# Substitutions in an antibody Fv against a 4'-phosphopantetheinyl transferase superfamily protein

This site mixed aromatic side chains with many charged ones, so a binder had to cover nonpolar surface while accommodating the charges beside it. The target was a 4'-phosphopantetheinyl transferase superfamily protein from Mycoplasmatota. All structures, and all verdicts on whether binding rose, fell or held, were computed rather than measured.

Target sequence: MNIGVDLVELNRFSSKNEKFFKRFMHEEEFAKFSQLNSKNQKIVYAASIWGIKEAMFKADNNYAKFAEFYIQRDENDQFWVHPNFDITISHTGRLLVAIVSKKNK

Starting Fv: VH: EVQLQQPGPVLVKPGASVRMSCKASGYTDDLDLMNWVKQSHGKSLEWIGIILTYTGTAKYNQKFKGKATLTVDTSSSTAYMELNSLTSEDSAVYYCTREPMVGFGEDYEEYWGQGTSVTVSS VL: DVVLTQTPLSLPVNIGDQASISCKSTKSLVRENGKNKLDWYLQKPGQSPQLLIYLASKRISGVPDRFSGSGSGTDFTLKISRVEAEDLGVYYCFQSLHGFTFGSGTKLEIK

The predicted pose of the binder on its target:
């Protein structure tokens, strides 16, 4: 399957500590996470990382170990990017959906 | 410290199904990955599938799609594999393994169960 | 689909000998980050497999330095500089880039 979809409840991350986040975030992602100023920004960031990575795993089992790879923001800090996937997310105050599509064969 | 307990040998008839467990004791992490591996007598290891324990998302080797079903019960720290429509070619030792979601490095720990021997005999 | 071919299939040695095991892949095992997704396992008699080497050349904590892995792309080698009795068993290479595949196995045994 070239497409992965994941639905994430944001409250899943509201009580988690740094050790939990380090287990699925690449060190560069955790560094950015740690610089966010508000708890809500941290929760949305963590849910975005998790949702995108689980969607990537659903599309390609080579992405099972979430901390081994890094997803980036584009130059304008508006979109998530990865060399092998097109990525989009949408979220409400409670839920986040992540959709990924593998680029090229 | 972490141990994966699998049931002892089972004997089943062709056409039946078997569901085997893999229970973790010691410490369990919500973010672990569970793999299942088949080893037929005198043959190499074959990867069956992987399941993310936190969400129950599973991926399968194409050869085992429709044959194997992976599930987890986080409340009991137990992973399950069900094999259906058994034939003599399914006779093997089946291992479960548990590994962390983090990449390899200083804190990487991988655990294997002792295996469950399944014999399909008429 | 990826095939991992190990040679030799059987490797009789004396204690203290050097042993060398080859693993060849039908597809490159280099991930987008430049790392080789090739691991080595040892299955001792009557035991479950245990991970020895990851990312082609990195030893798992507790694995003696007489074990070394090398290679890149499609050709990989595991070497044991001085075989000890505890090293006996079946060695498997394992790739995790194109699905998950084990090699055919190499039995290290005493002459």
């Amino acid at each position: 399957m070239n497409i992965g979809v994941d639905l994430v409840e944001l409250n899943r991350f509201s009580s988690k500590n740094e050790k939990f986040f380090k287990r699925f975030m690449h060190e560069e992602e955790f560094a950015k996470f740690s610089q966010l100023n508000s708890k809500n920004q941290k929760i949305v960031y963590a849910a975005s990382i998790w949702g995108i990575k689980e969607a990537m795993f659903k599309a390609d089992n080579n992405y099972a170990k979430f901390a081994e790879f890094y997803i980036q923001r584009d130059e304008n800090d508006q979109f998530w990017v990865h060399p092998n996937f097109d990525i989009t997310i949408s979220h409400t105050g409670r839920l986040l959906v992540a959709i990924v599509s593998k680029k090229n064969k | 410290e972490v141990q994966l307990q699998q049931p002892g040998p089972v004997l089943v008839k062709p056409g039946a199904s078997v569901r085997m467990s893999c229970k973790a004791s010691g410490y369990t992490d919500d973010l672990d990955l569970m793999n299942w591996v088949k080893q037929s007598h005198g043959k190499s290891l074959e990867w069956i599938g992987i399941i993310l324990t936190y969400t129950g998302t599973a991926k399968y080797n194409q050869k085992f799609k429709g044959k194997a079903t992976l599930t987890v019960d986080t409340s009991s720290s137990t992973a399950y594999m069900e094999l259906n429509s058994l034939t003599s070619e399914d006779s093997a030792v089946y291992y479960c393994t548990r590994e962390p979601m983090v990449g390899f490095g200083e804190d990487y720990e991988e655990y294997w169960g002792q295996g469950t021997s399944v014999t399909v005999s008429s | 689909d990826v095939v991992l071919t190990q040679t030799p299939l059987s490797l009789p040695v004396n204690i203290g000998d050097q042993a060398s095991i080859s693993c060849k892949s039908t597809k490159s095992l280099v991930r987008e980050n430049g790392k080789n997704k090739l691991d080595w396992y040892l299955q001792k008699p009557g035991q479950s497999p245990q991970l020895l080497i990851y990312l082609a050349s990195k030893r798992i904590s507790g694995v003696p330095d007489r074990f070394s892995g090398s290679g890149s792309g499609t050709d990989f080698t595991l070497k044991i500089s001085r075989v000890e009795a505890e090293d006996l068993g079946v060695y498997y290479c394992f790739q995790s880039l194109h699905g998950f595949t084990f090699g055919s196995g190499t039995k290290l045994e005493i002459k």

Binder residues are marked VH or VL, and unmarked residues belong to the target. Numbering is sequential along each chain. Each mutant was built on, and compared with, the incumbent, meaning the best design up to that point.

## VH Y27->F and VH L52->T

VH Y27 in CDR-H1 had hydrogen-bonded to R23, and VH L52 in CDR-H2 had rested against W50, E54 and F66. If tested, this mutant was expected to come out behind the starting design. VH F27 made no lasting contact, VH T52 touched only F57, and VH T57 lost its hydrogen bond to E54. Either the missing tyrosine hydroxyl or the reduced nonpolar bulk could have been responsible.

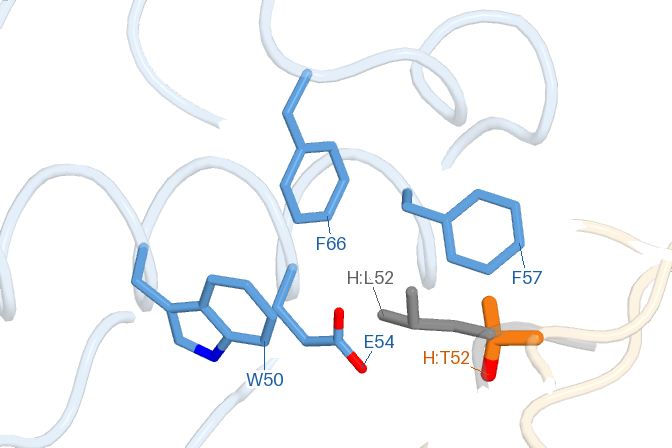
VH L52->T beside W50, E54, F57 and F66, with the old side chain gray, the new one orange and target residues blue. The close-ups each come from a single predicted structure, whose polar contacts are dashed; the text counts only contacts that most of the models share.

## VH M101->F

VH M101 in CDR-H3 had touched F24, W50, K65 and F66, with a backbone hydrogen bond to F66. In the phenylalanine mutant, the predicted hold on the target was far stronger, and it became the incumbent. The ring lay against R23, F24 and F66, its backbone bonded to R23, and VH F104 gained contact with K22 and H26. A rigid aromatic ring probably fitted the target's phenylalanines better than flexible methionine.

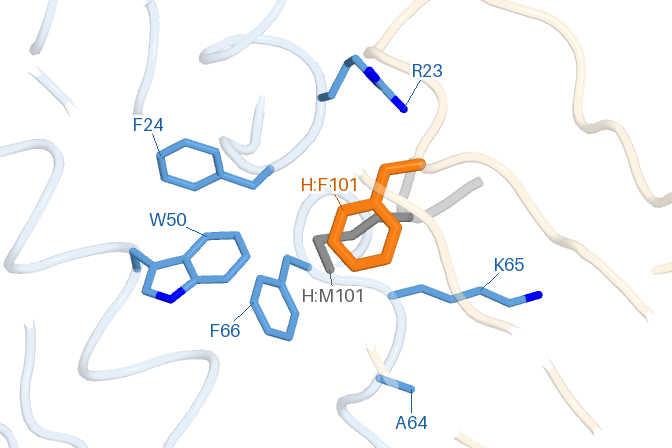
VH M101->F among R23, F24, W50 and F66.

## VH L31->F, VH F101->H and VL L97->F

VH L31 in CDR-H1 had contacted F20, R23 and W50, VH F101 had met R23, F24 and F66, and VL L97 in CDR-L3 had grazed N62. Together, these substitutions were predicted to weaken binding greatly. VH F31 kept only W50 and VH H101 only R23, although VL F97 engaged N62. The lost aromatic contacts likely outweighed that gain.

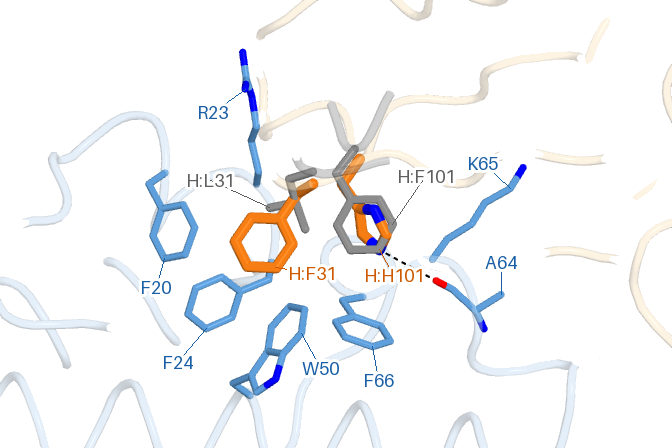
VH L31->F and VH F101->H near F20, R23, F24, W50 and F66.

## VH L52->T and VL R31->P

VH L52 had touched W50, E54 and F66. VL R31 in CDR-L1 had formed a salt bridge with E68, bonded to the N62 backbone and contacted Y63 and F69. For this mutant, the modelled interface bound far worse. No reliable pose emerged, so contacts could not explain the result, though proline could not have supplied arginine's charge.

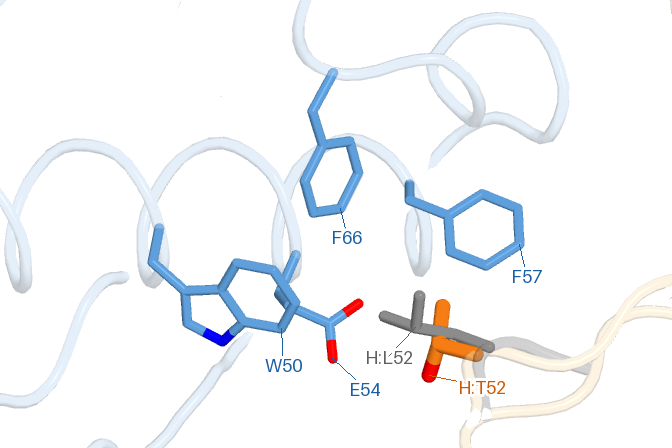
VH L52->T with W50, E54, F57 and F66.

## VH D30->E

VH D30 in CDR-H1 had made no stable target contact. In a test, the mutant was expected to finish about level with the incumbent, and it was not kept. The longer acid formed a salt bridge with K16, and VH E106 paired with R23, but VH L31 let go of R23 and VH F104 of H26. Gains and losses apparently cancelled.

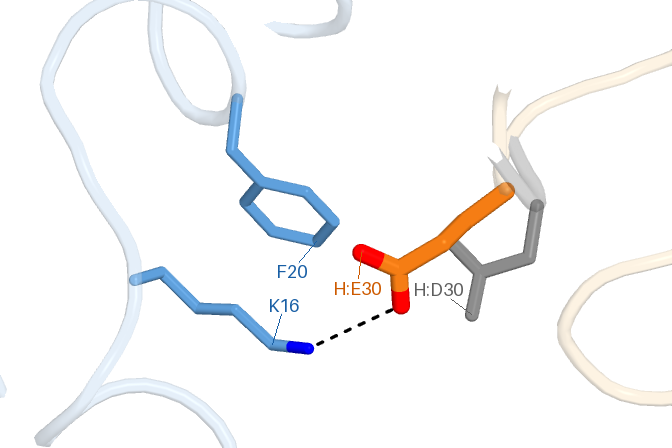
VH D30->E near K16 and F20.

## VH L52->I and VH T57->E

In CDR-H2, VH L52 had met W50, E54 and F66, while VH T57 had hydrogen-bonded to E54 and leaned on F57 and K58. In this mutant, the computed hold was far weaker. VH I52 touched F57 and F66, and VH E57 placed a negative charge beside E54. Trading a hydrogen bond for repulsion was the likely cost, though it was not isolated.

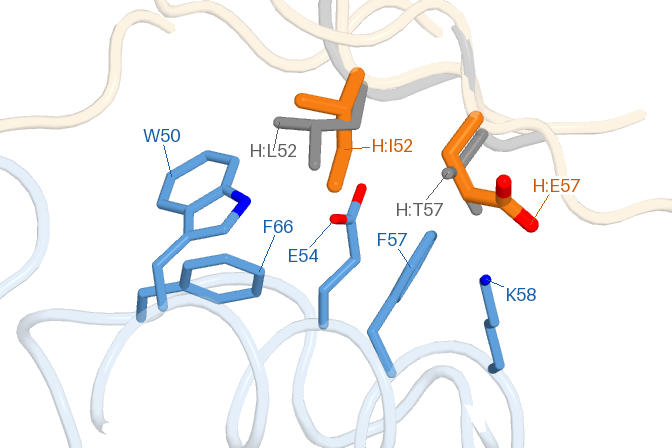
VH L52->I and VH T57->E beside W50, E54, F57, K58 and F66.

## VH F101->E

The VH F101 ring had sat against R23, F24 and F66. Glutamate here was predicted to weaken binding sharply. Of this residue's contacts, only the backbone hydrogen bond to R23 survived. A carboxylate presumably suited the aromatic patch poorly, and it found no salt bridge with R23 in return.

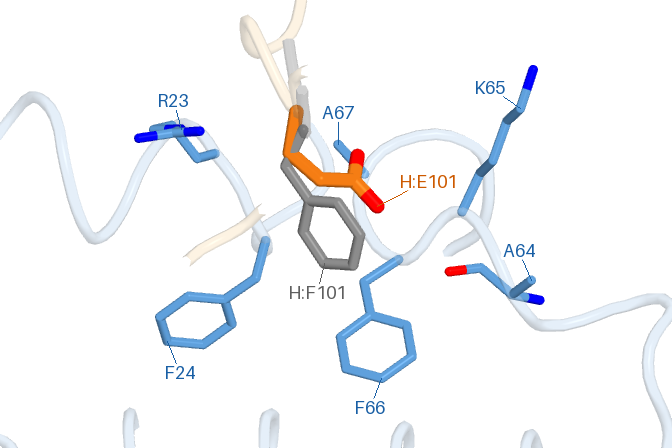
VH F101->E among R23, F24, K65 and F66.

## VH G103->Q

VH G103 in CDR-H3 had only brushed K22 and R23. For the glutamine mutant, predicted binding was essentially no different, so the incumbent stayed. VH Q103 reached K19 and K22, and VH F104 gained a backbone hydrogen bond with K22. Contact with flexible lysines may have been worth little.

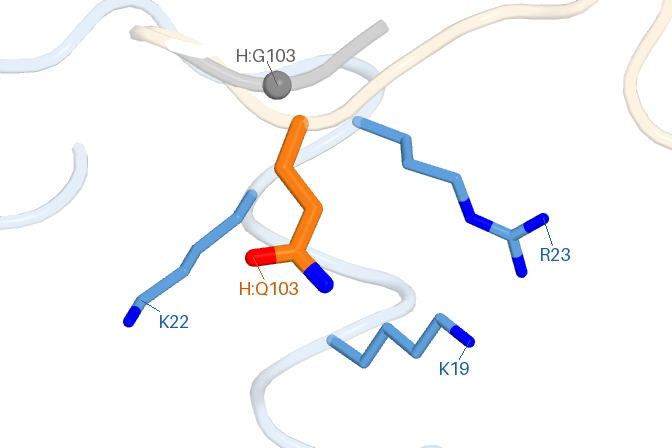
VH G103->Q near K19, K22 and R23.

## VH Y54->D and VH G103->H

VH Y54 in CDR-H2 had lain against R12, F20 and W50, whereas VH G103 had scarcely reached K22 and R23. If tested, the pair was expected to fall far behind the incumbent. The mutant could not be placed with confidence. Replacing a ring with a charge beside F20 and W50 was a plausible cause, but the histidine could have contributed.

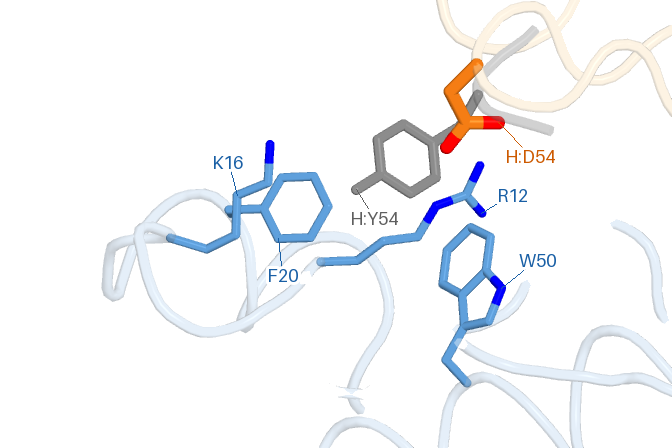
VH Y54->D near R12, K16, F20 and W50, with the mutant laid onto the earlier design's pose.

## VH T55->N, VH F101->L and VH G103->S

VH T55 in CDR-H2 had touched W50 and hydrogen-bonded to E54, VH F101 had met R23, F24 and F66, and VH G103 had skimmed K22 and R23. In this mutant, the modelled hold was much weaker. VH N55 kept the E54 bond and VH S103 touched K22, but VH L101 reached neither F24 nor F66. VH L52 also lost F66, and VH Y54 lost F20. New polar contacts with R12 and R23 apparently could not replace the aromatic packing.

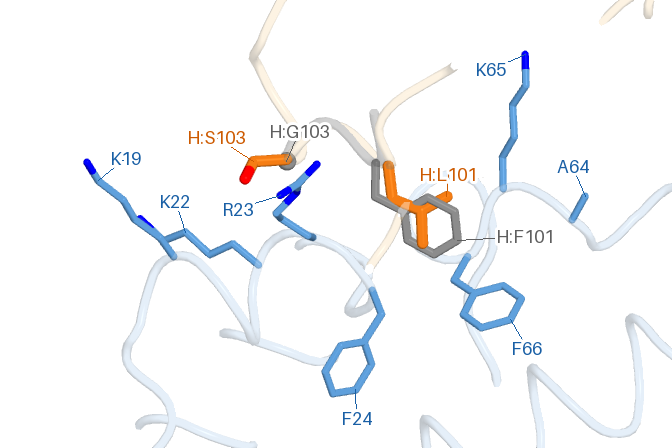
VH F101->L and VH G103->S near K22, R23, F24 and F66.

## VH L52->K, VH T55->D and VH P100->Y

VH L52 and VH T55 had both contacted W50 and E54, while VH P100 in CDR-H3 had no regular partner. The combination was predicted to weaken binding severely, and it gave no trustworthy pose. Lysine among aromatic rings, an acid beside E54 or an altered CDR-H3 shape could each have hurt.

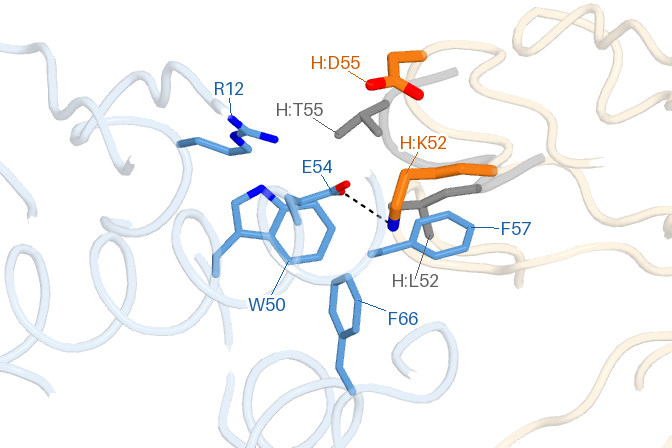
VH L52->K and VH T55->D with R12, W50, E54, F57 and F66.

## VH F101->M and VH Y108->R

VH F101 had contacted R23, F24 and F66, and VH Y108 in CDR-H3 had touched and hydrogen-bonded to K65. For this mutant, the computed interface bound about equally well, and the incumbent was retained. VH M101 kept F66 and the backbone bond to R23, VH R108 sat near the like-charged K65, and VH D32 gained a salt bridge with R23. Since methionine had earlier been far inferior, arginine probably compensated, although its own contacts did not show how.

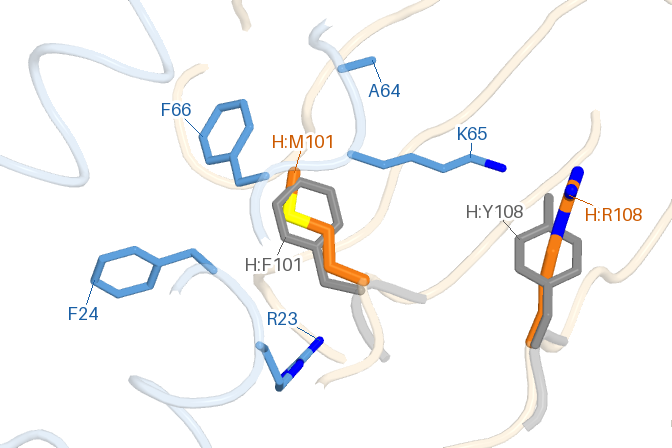
VH F101->M and VH Y108->R near R23, F24, K65 and F66.

## VH G56->R, VH F104->V and VL L97->K

VH G56 in CDR-H2 had no lasting contact, VH F104 in CDR-H3 had spanned K22, H26, E27 and F30, and VL L97 had grazed N62. In a test, this mutant was expected to trail the incumbent badly. VH R56 found no partner, VH V104 kept only E27, and the VL K97 backbone bonded to N62. VH E99 lost its salt bridge with K65. That loss and valine's shorter reach were plausible causes.

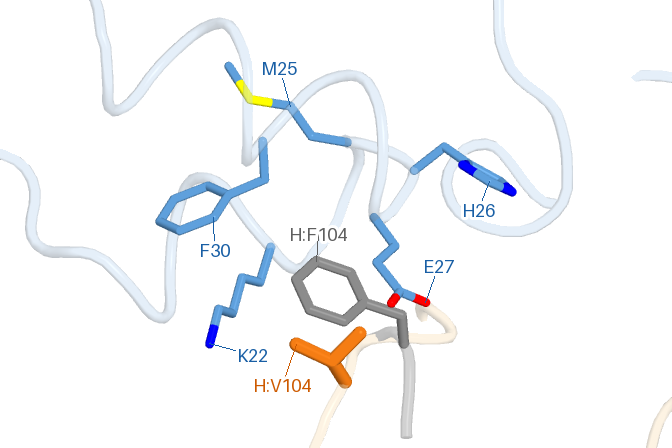
VH F104->V beside K22, H26, E27 and F30.

## VH D29->E, VH K59->D and VH F104->W

VH D29 in CDR-H1 had paired with R23, and VH F104 had covered K22, H26, E27 and F30. VH K59 in CDR-H2 had run along F57, K58 and N61, bonding to the K58 backbone. In this mutant, the predicted hold was far weaker. VH E29 and VH W104 kept the old partners, with VH E29 adding K19, but VH D59 retained only N61 and VH L31 lost R23. The short acid, unable to donate lysine's hydrogen bond, was the leading suspect.

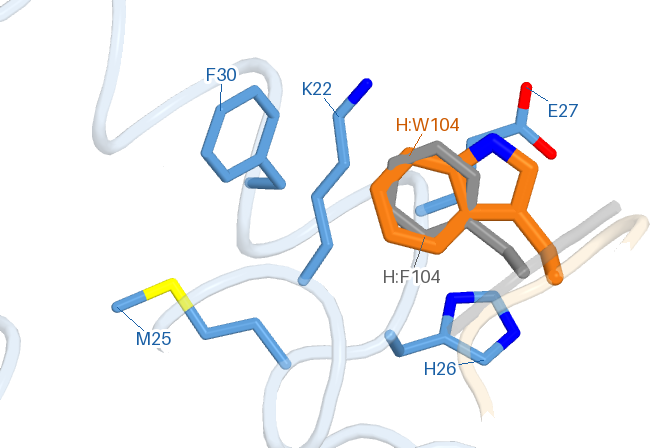
VH F104->W beside K22, H26, E27 and F30.

## VH L52->I and VH G105->S

VH L52 had touched W50, E54 and F66, and VH G105 in CDR-H3 had made no stable contact. These substitutions were predicted to strengthen binding, and both were carried forward. VH I52 now met W50, F57 and F66. VH S105 stayed unengaged, but VH G103 gained a backbone hydrogen bond with R23. Isoleucine may have fitted the aromatic cluster better, or serine may have steadied the loop. The result also pointed to VH T57->E as the problem in the earlier isoleucine mutant.

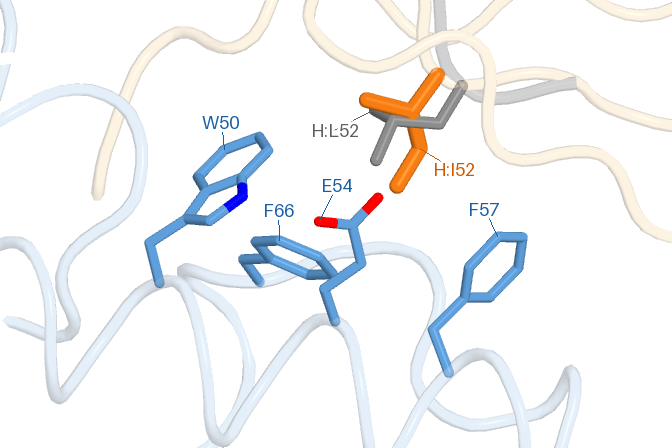
VH L52->I among W50, E54, F57 and F66.

## VH D30->E and VH G103->W

VH D30 had lacked a steady partner, and VH G103 had bonded to R23 backbone to backbone. For this mutant, the modelled interface bound far worse. The pose shifted, and although VH E30 reached K16 and F20, VH W103 made no lasting contact. Because VH D30->E alone had been neutral on an earlier incumbent, the bulky tryptophan was the likelier cause.

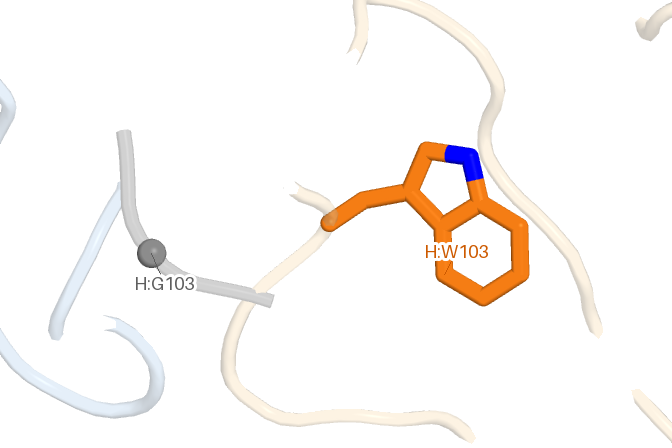
VH G103->W, with the old binder laid onto the new pose and no target residue close enough to draw.

## VH T55->S, VH Y108->R and VL F100->Y

VH T55 had touched W50 and bonded to E54, VH Y108 had bonded to K65, and VL F100 in CDR-L3 had just reached N61. If tested, this mutant was expected to come out ahead, and it became the incumbent. VL Y100 lay against N61 and hydrogen-bonded to its backbone, while the VL S96 and VL G99 backbones bonded to N62. VH S55 kept the E54 bond, and VH R108 again sat near K65. The added hydroxyl may have anchored CDR-L3, but the credit could not be divided among the substitutions.

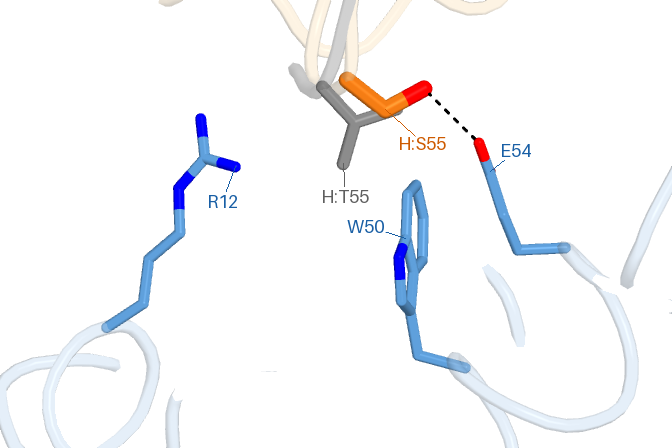
VH T55->S near R12, W50 and E54.

## VH K59->R

VH K59 had contacted F57, K58 and N61 and bonded to the K58 backbone. In the arginine mutant, the predicted hold was about unchanged, so lysine stayed. VH R59 preserved those contacts, and both it and the VH Y60 backbone gained hydrogen bonds to N61. Either long, basic side chain seemed sufficient.

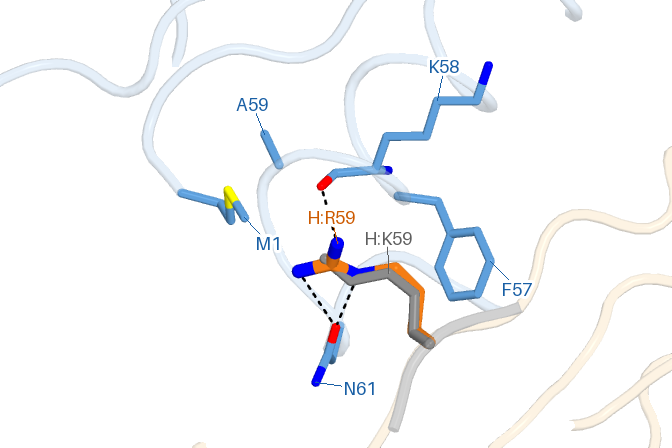
VH K59->R beside F57, K58 and N61.

## The final design

The best design carried VH L52->I, VH T55->S, VH M101->F, VH G105->S, VH Y108->R and VL F100->Y. It was predicted to bind far better than the start, with a confidently modelled interface.

Final Fv: VH: EVQLQQPGPVLVKPGASVRMSCKASGYTDDLDLMNWVKQSHGKSLEWIGIIITYSGTAKYNQKFKGKATLTVDTSSSTAYMELNSLTSEDSAVYYCTREPFVGFSEDREEYWGQGTSVTVSS VL: DVVLTQTPLSLPVNIGDQASISCKSTKSLVRENGKNKLDWYLQKPGQSPQLLIYLASKRISGVPDRFSGSGSGTDFTLKISRVEAEDLGVYYCFQSLHGYTFGSGTKLEIK

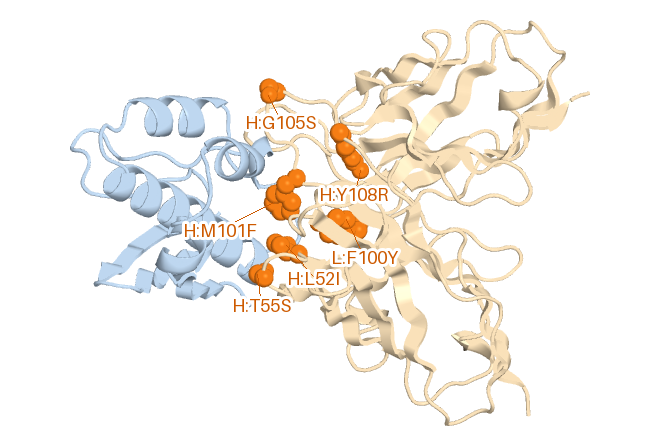
The whole final complex, with the target pale blue, the binder pale orange and side chains that differ from the start as orange spheres.

## What the predictions favored

The predictions favored nonpolar cover over the target's aromatic residues, most clearly VH F101 against F24 and F66. Evidence from combined substitutions also supported VH I52 among W50, F57 and F66, VH L31 and VH Y54 over F20 and W50, and a large ring at VH 104 near H26 and F30.

Around that core, they favored small hydroxyl side chains at VH 55 and VH 57 facing E54, and lysine or arginine at VH 59. VL Y100 beside N61 and VH R108 belonged to a favorable combination, the latter despite nearby K65.

They disfavored an acid at VH 101 and, with less certainty, acids at VH 54, 55, 57 and 59, polar residues at VH 52, proline at VL 31 and bulky rings at VH 103. Extra contacts with K16 or K19 brought no predicted net gain, and never rescued a mutant that had given up aromatic packing.